# Shaping a minibinder against a Neisseria phage tail assembly chaperone

The binder in this study covered a surface of helices and loops on a phage tail assembly chaperone from Neisseria. That surface included a proline-containing loop near the start of the chain, a helix bearing basic side chains, a tryptophan-containing loop, and a later helix that mixed hydrophobic and polar residues.

The target sequence, which may be one domain of the protein: MAKLTLKPDATFRHTVKIPVPGAEPADVEFEFKARGRKAMKEFTEKHKDGWTADTVLDCVQGWDLEEAFDRQNVEILLDSYPMAVFAVVNGYVEEVFNAREGN

The starting minibinder, 63 residues long: MTEEEKKILYKELKKLLKDVREAQKATLELVRKGFSEEDVEKIQKEFFKVEMVLMQEILDLED

Predicted structure:
């Protein structure tokens, strides 16, 4: 049931397919930070030189993995699954563009 | 830039971004097929750079 508020939700959840070398991708649900258009421009400029654990921490605030969501475990994720950063941030950008542009 | 030129550029950049994202996703599938992760990462970084430029240009046109 749709509800309009003056302070829209600060987060949204989205499942990302994490690439696993030589195997099927693993589904992980992330809690992403919602961003408006100006904030999204700042995000893209801030991370224009590469996507790292800082990038993940800047757009994600939770996940459905058993481990706690924190910098150490994000770094372990990205070390164990090097392509994860691309899948996560691409999923974030796609959802923000689709949700905020309406067209 | 005129309003007409902005509308044309906006539409073309969004179409291009969609095509770039599809190519990026297709390249990620190479990891599943056992291609070199180092080579796939290099390709992903290049798609990322293009994607960031396109997103910034699109957002600028929406202002």
């Amino acid at each position: 049931m749709a509800k309009l508020t003056l302070k829209p939700d600060a987060t949204f959840r989205h499942t990302v397919k994490i690439p696993v070398p030589g195997a099927e991708p693993a589904d992980v649900e992330f809690e992403f930070k919602a961003r408006g258009r100006k904030a999204m421009k700042e995000f893209t400029e801030k991370h224009k030189d590469g996507w790292t654990a800082d990038t993940v921490l800047d757009c994600v605030q939770g996940w459905d993995l058993e481990e706690a969501f924190d910098r150490q475990n994000v770094e372990i994720l990205l070390d164990s699954y090097p392509m994860a950063v691309f899948a996560v941030v691409n999923g974030y950008v796609e959802e923000v563009f689709n949700a905020r542009e309406g067209n | 830039m005129t309003e007409e030129e902005k509308k044309i550029l906006y539409k073309e950049l969004k179409k291009l971004l969609k095509d770039v994202r599809e190519a990026q996703k297709a390249t990620l599938e190479l990891v599943r097929k056992g291609f070199s992760e180092e080579d796939v990462e290099k390709i992903q970084k290049e798609f990322f750079k293009v994607e960031m430029v396109l997103m910034q240009e699109i957002l600028d046109l929406e202002d």

Nothing here was measured: every structure and every effect on binding was computed.

The binder initially laid two helices across the target. The first ran from the target's F97 and E101, past N90 and E94, to the loop around P19. The second returned past the target's F86 and W51 toward K41 and R37. A script chose the swaps, and each design was built on and compared with the incumbent, meaning the best design so far. Swaps always refer to binder residues.

## 1. M52H

Predicted affinity for the target after M52H was essentially unchanged. On the binder's second helix, M52 had rested against the target's T44 and W51, whereas histidine leaned on the target's K48. Farther along, binder E62 gained a salt bridge to target R100. The position apparently tolerated a more polar side chain, but the starting design remained the incumbent.

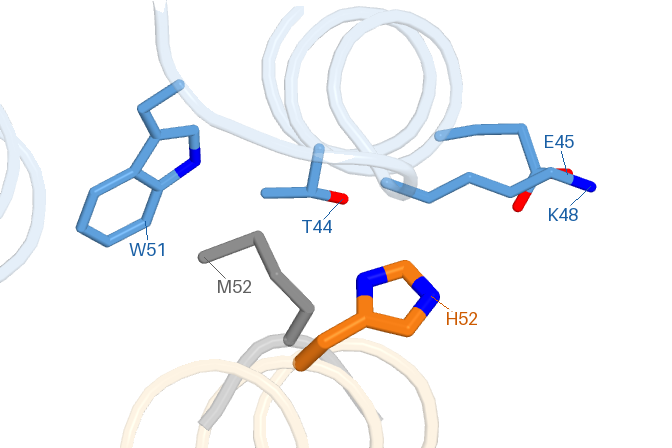
M52H beside target T44, E45, K48 and W51, with the old side chain in gray, the new one in orange and target residues in blue. Each close-up shows one of several predicted models, with close polar atoms joined by dashes; the text counts only contacts that most of the models share.

## 2. E62Q

On this prediction, E62Q made binding no different. Near the end of the second helix, E62 had formed a salt bridge and a backbone hydrogen bond with target R37. Glutamine, similar in shape but uncharged, kept only the packing against that arginine, suggesting that the polar interactions contributed little overall. The swap was not kept.

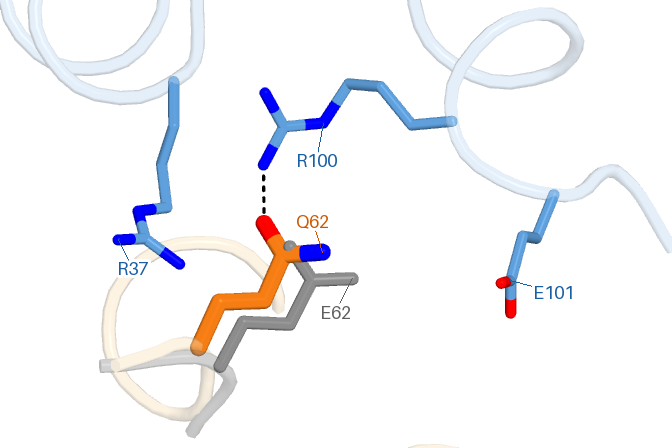
E62Q with target R37, R100 and E101.

## 3. Q24L, V31Y and E51S

With Q24L, V31Y and E51S, the binder was predicted to hold the target more loosely. Binder Q24 had hydrogen-bonded to target N90, V31 had nestled against target P19 and P21, and E51 had only grazed target W51 and N90.

The new binder could not be placed reliably. Leucine cannot make a side-chain hydrogen bond, and tyrosine may have crowded the loop, but no single swap could be blamed. All were dropped.

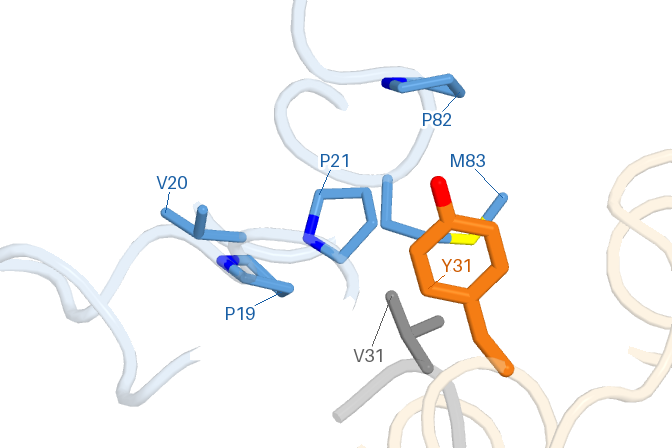
V31Y among target P19, V20, P21, P82 and M83.

## 4. F48H, E51Q and Q56M

For F48H, E51Q and Q56M together, the computed effect on binding was negligible. On the second helix, F48 had covered target K48, G50 and W51, and histidine retained only W51. Binder Q51 gained a hydrogen bond to target N90, while M56 exchanged glutamine's hydrogen bond to target T44 for packing against K41 and T44. Gains and losses may have cancelled, or each may have been small. The incumbent stayed.

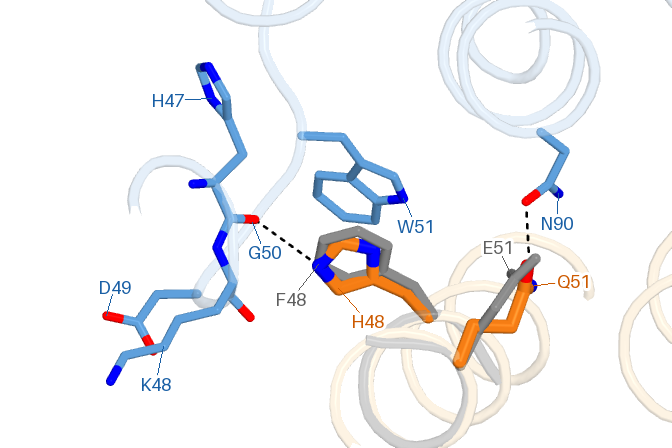
F48H and E51Q with target H47 through W51 and N90.

## 5. E41F, M52A and D60E

It seemed from the prediction that E41F, M52A and D60E left affinity lower. Binder E41 had lain against target M83 and F86, M52 against target T44 and W51, and D60 had paired with target K41. The new complex was too uncertain for its contacts to be read. Added bulk at 41 or lost packing at 52 were plausible but unseparated causes, and the design was set aside.

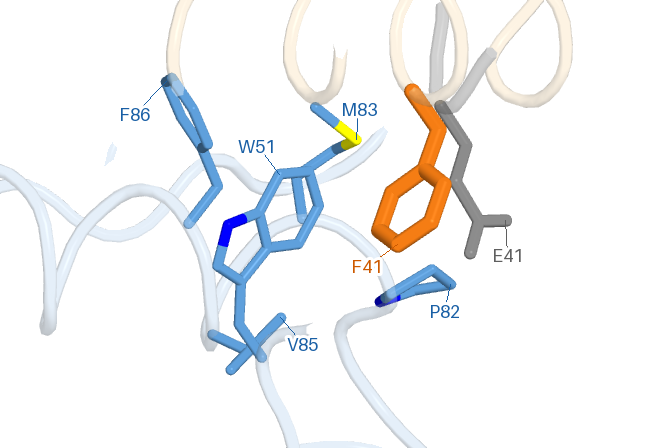
E41F near target W51, P82, M83, V85 and F86.

## 6. L28F and M52I

Introduced into the incumbent, L28F and M52I produced a gain in predicted binding. On the first helix, L28 had touched target P19 and M83; the larger phenylalanine kept P19 and reached F86 and A87. Binder I52 packed against target T44 and K48, where methionine had met T44 and W51. Binder R32 also gained a backbone hydrogen bond with target G22, and binder E37 met target P82.

Either hydrophobic replacement may have improved the fit. Both were carried forward in the new incumbent.

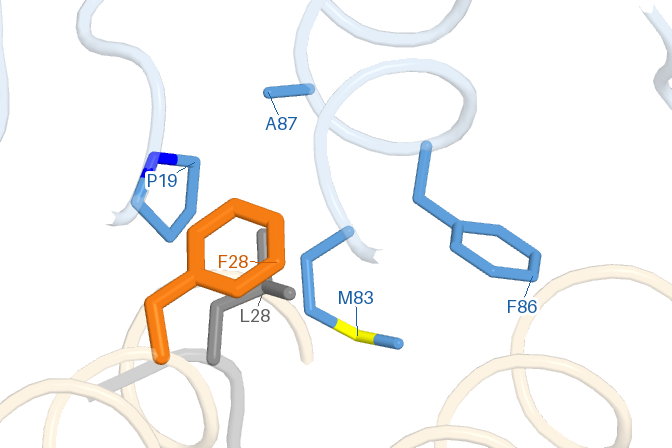
L28F with target P19, M83, F86 and A87.

## 7. F28L and R32G

Modelled affinity after F28L and R32G stayed about level. The restored leucine reached the same target residues as phenylalanine: P19, F86 and A87. Glycine gave up arginine's packing against target A23 and E24 and its salt bridge to E24, while binder R21 and Q24 gained packing against target N90. Neither large side chain appeared essential in this setting, but the incumbent retained both.

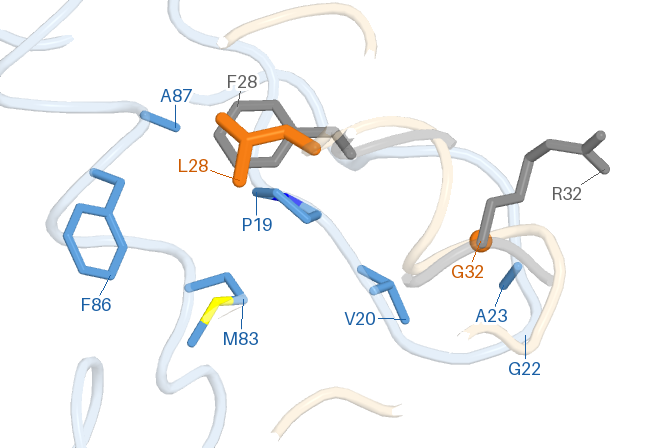
F28L and R32G with target P19, V20, G22, A23, M83, F86 and A87.

## 8. Q56T

On this prediction, Q56T made binding weaker. In the incumbent, Q56 reached from the second helix to hydrogen-bond with target E45, whereas threonine merely brushed target T44. Binder K45 also lost its packing against target F86, and binder E62 its salt bridge to target R37. Threonine was perhaps too short, and its branching near the backbone generally suits helices less well. Q56 was retained.

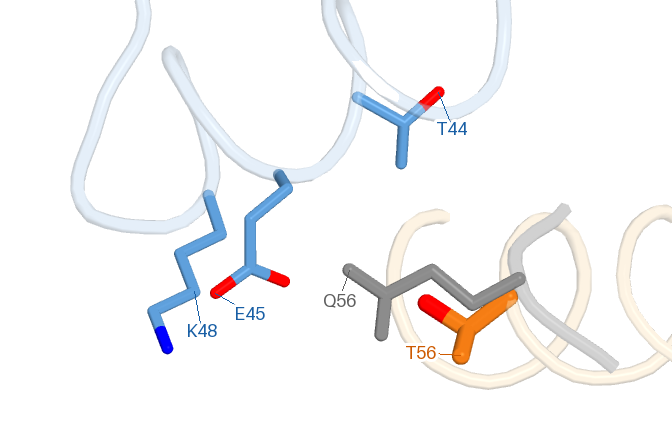
Q56T beside target T44, E45 and K48.

## 9. R21F

With R21F, the binder was predicted to hold the target far more tightly. On the first helix, arginine had packed against target E94; phenylalanine kept that contact and added V93. Binder Q24 also gained packing against target N90.

The ring probably covered a nonpolar part of the target helix better than a flexible, charged side chain could. The gain came despite losses elsewhere, including the salt bridge from binder E62 to target R37. This design became the incumbent.

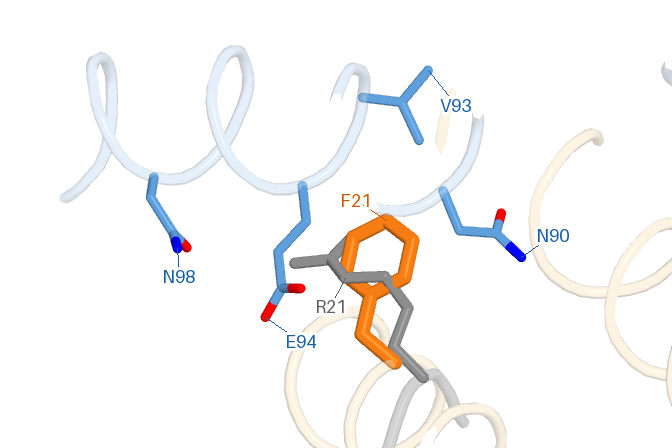
R21F with target N90, V93, E94 and N98.

## 10. Q56F

For Q56F, the computed effect on binding was strongly unfavorable. In this incumbent, Q56 only skimmed target T44 and E45, and phenylalanine packed against both. Binder F21 gained contact with target N90, while binder L59 lost target R37. A rigid, nonpolar ring may have suited this polar patch poorly, so added contact was no guarantee of improvement. The swap was rejected.

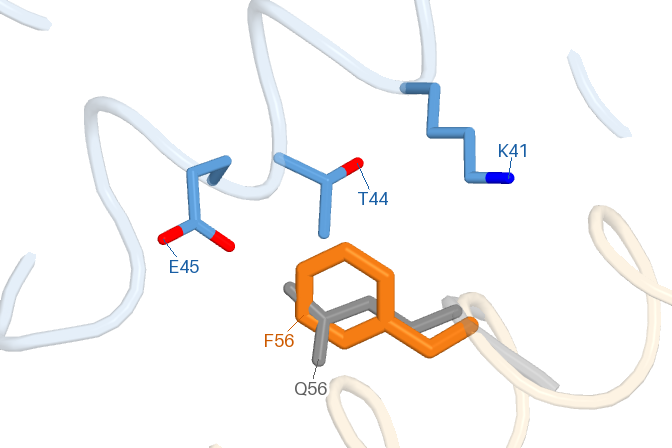
Q56F beside target K41, T44 and E45.

## 11. K14Q, K18E and Q44K

It seemed that K14Q, K18E and Q44K left predicted affinity far lower. Binder K14 had hydrogen-bonded to the backbone of target R100, K18 had formed a salt bridge with target E101, and Q44 had rested on target F86.

No dependable arrangement emerged for the new complex. Reversing the charge at 18 could have turned attraction into repulsion, although that swap was never tested alone. None of the three was kept.

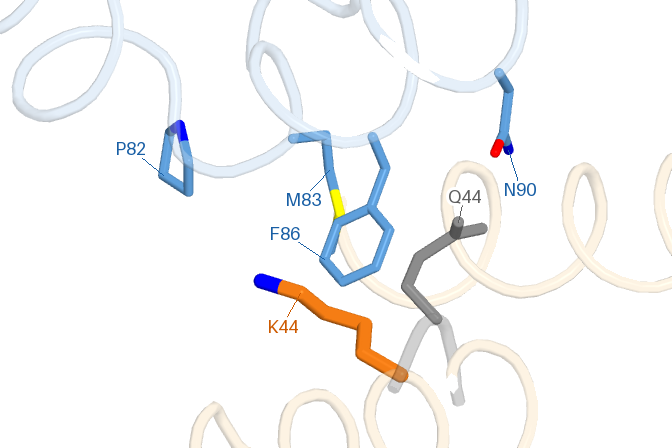
Q44K with target P82, M83, F86 and N90.

## 12. D63T

Introduced into the incumbent, D63T produced no net change in modelled binding. This last binder residue lay beyond the second helix and made only glancing contact with target R37. Threonine found no lasting partner, and there had apparently been little to lose. The incumbent stood.

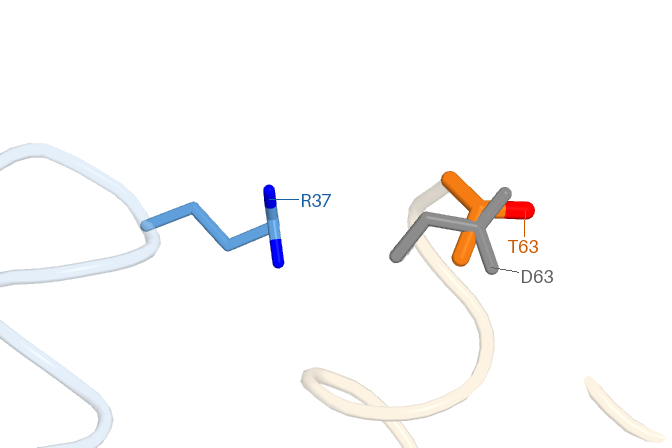
D63T near target R37.

## 13. E22K and Q56F

Predicted affinity after E22K and Q56F was sharply reduced. On the first helix, E22 had sat near the like charge of target E94; lysine removed that pairing but made no stable contact. Binder F56 again pressed against target T44 and E45, while binder F48, M55 and L59 lost packing against target D49, T44 and R37, respectively.

Since Q56F alone had done comparable harm, it was the likely cause. Both swaps were discarded.

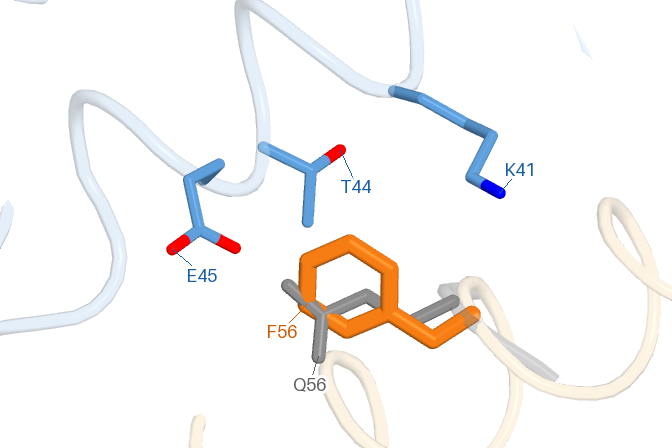
Q56F with target K41, T44 and E45.

## 14. F28L

On this prediction, F28L made binding no different. Leucine kept target P19 and A87 but lost F86, while binder V31 and E37 gained packing against target M83. Those neighbors may have compensated for the smaller side chain. The incumbent kept F28.

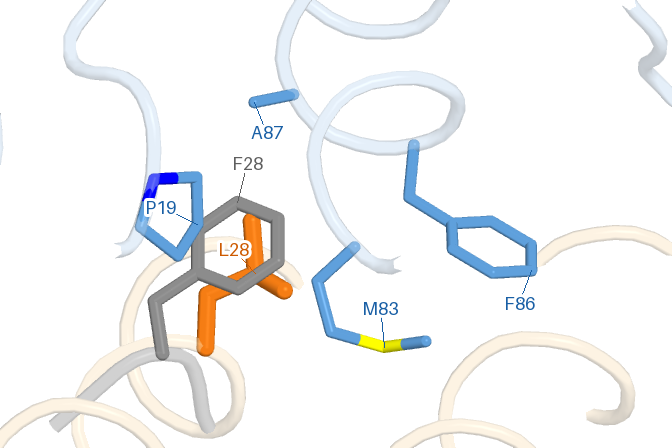
F28L among target P19, M83, F86 and A87.

## 15. A26E, E37D and E51I

With A26E, E37D and E51I, the binder was predicted to hold the target more tightly. Position 26 had no persistent target contact before or after. The shorter D37 kept target P82 but lost P21, and I51 only grazed target N90, much as glutamate had grazed W51 and N90.

These local contacts did not explain the gain. Elsewhere, binder K14 gained a hydrogen bond to the backbone of target F97, binder F21 met target N90, and binder V31 met target V20, although some other packing was lost. The binder may have settled slightly differently. All three swaps entered the incumbent.

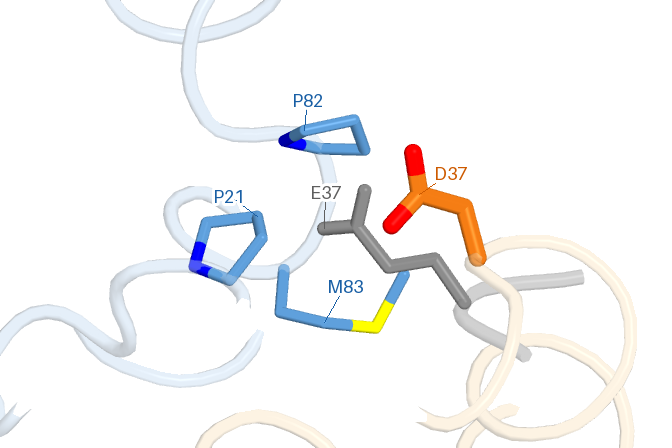
E37D beside target P21, P82 and M83.

## 16. I52E

For I52E, the computed effect on binding was strongly unfavorable. Isoleucine had fitted against target T44, K48 and W51. Glutamate kept only K48, without forming a salt bridge to it, and binder M55 also lost its contact with target W51.

Histidine had been tolerated with similarly reduced contacts in design 1, so lost packing alone seemed an insufficient reason. The cost of partly burying a negative charge was a plausible addition. I52 stayed.

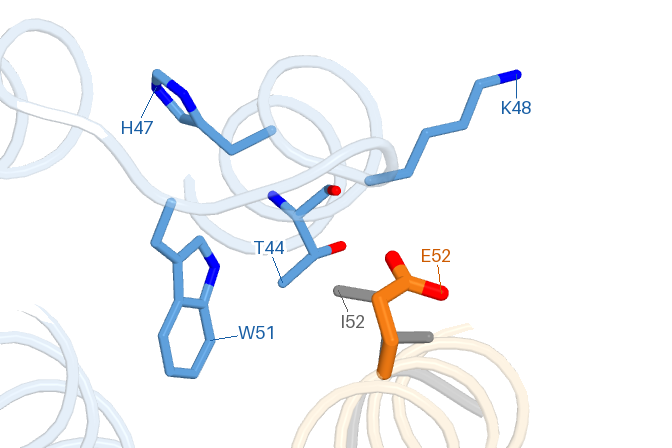
I52E with target T44, H47, K48 and W51.

## 17. Q24R

It seemed that Q24R left modelled affinity far lower. On the first helix, glutamine had both packed against and hydrogen-bonded to target N90, and arginine kept only the packing. Binder K14, V31 and F48 also lost contacts with target F97, V20 and D49, respectively. The longer, charged side chain probably spoiled a close polar fit and shifted the wider interface. Q24 was retained.

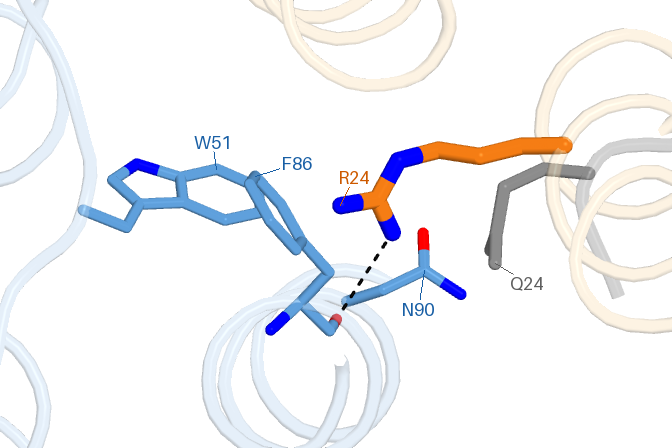
Q24R near target W51, F86 and N90.

## 18. F28L and R32G

Introduced into this incumbent, F28L and R32G produced a large loss in predicted binding. Leucine kept target P19 and A87 but traded F86 for M83, and glycine lost arginine's contact with target A23. The contacts that binder K14, F21 and V31 had gained in design 15 disappeared, although K14 and F21 found others.

The same pair had been neutral in design 7, so its effect depended on the surrounding sequence. Neither swap was isolated on this incumbent, and neither was kept.

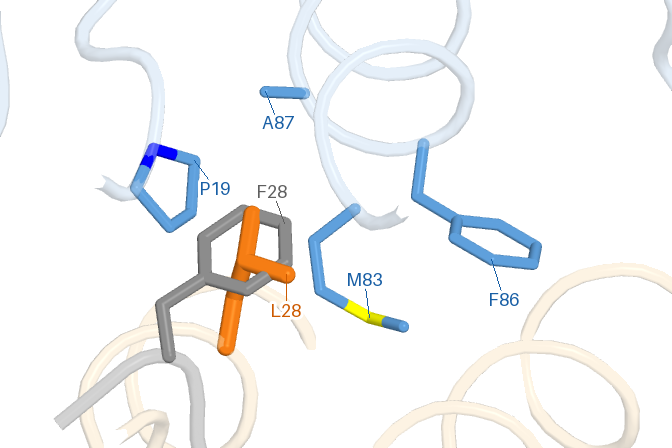
F28L with target P19, M83, F86 and A87.

## What the predictions favored

Design 15 was the best overall, with far better predicted binding than the start. It carried R21F, A26E, L28F, E37D, E51I and M52I.

Its sequence: MTEEEKKILYKELKKLLKDVFEAQKETFELVRKGFSDEDVEKIQKEFFKVIIVLMQEILDLED

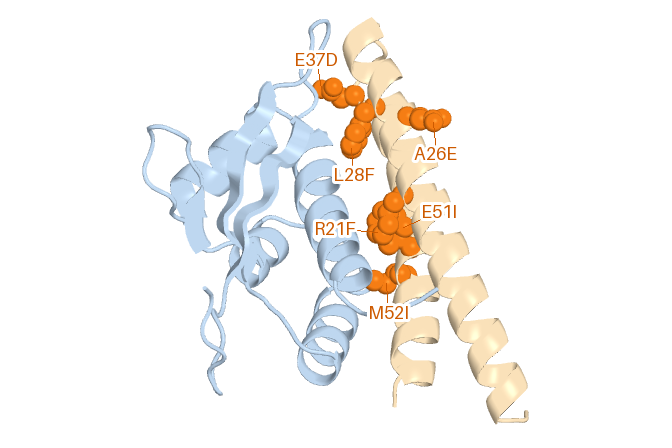
The final complex, with the target in pale blue, the binder in pale orange and side chains that differ from the start as orange spheres.

On the binder's first helix, the predictions favored phenylalanine at 21, against target V93 and E94, and glutamine at 24, hydrogen-bonded to target N90. Position 28 suited a hydrophobic side chain near target P19 and A87. Leucine sometimes served, but keeping F28 with R32 was the safer choice.

On the second helix, they favored an uncharged residue such as isoleucine at 52, beside target T44 and W51, and a flexible, unbranched one such as glutamine at 56. Binder L17, M55, I58 and L59 supplied hydrophobic packing around target F97, though they were never varied. Binder V31 and F48 covered the target's loops but were never changed alone, while 62 and 63 each tolerated losing their charge.

The changes to avoid, on these predictions, were arginine at 24, glutamate at 52, and threonine or phenylalanine at 56, along with removing F28 and R32 together from the final design.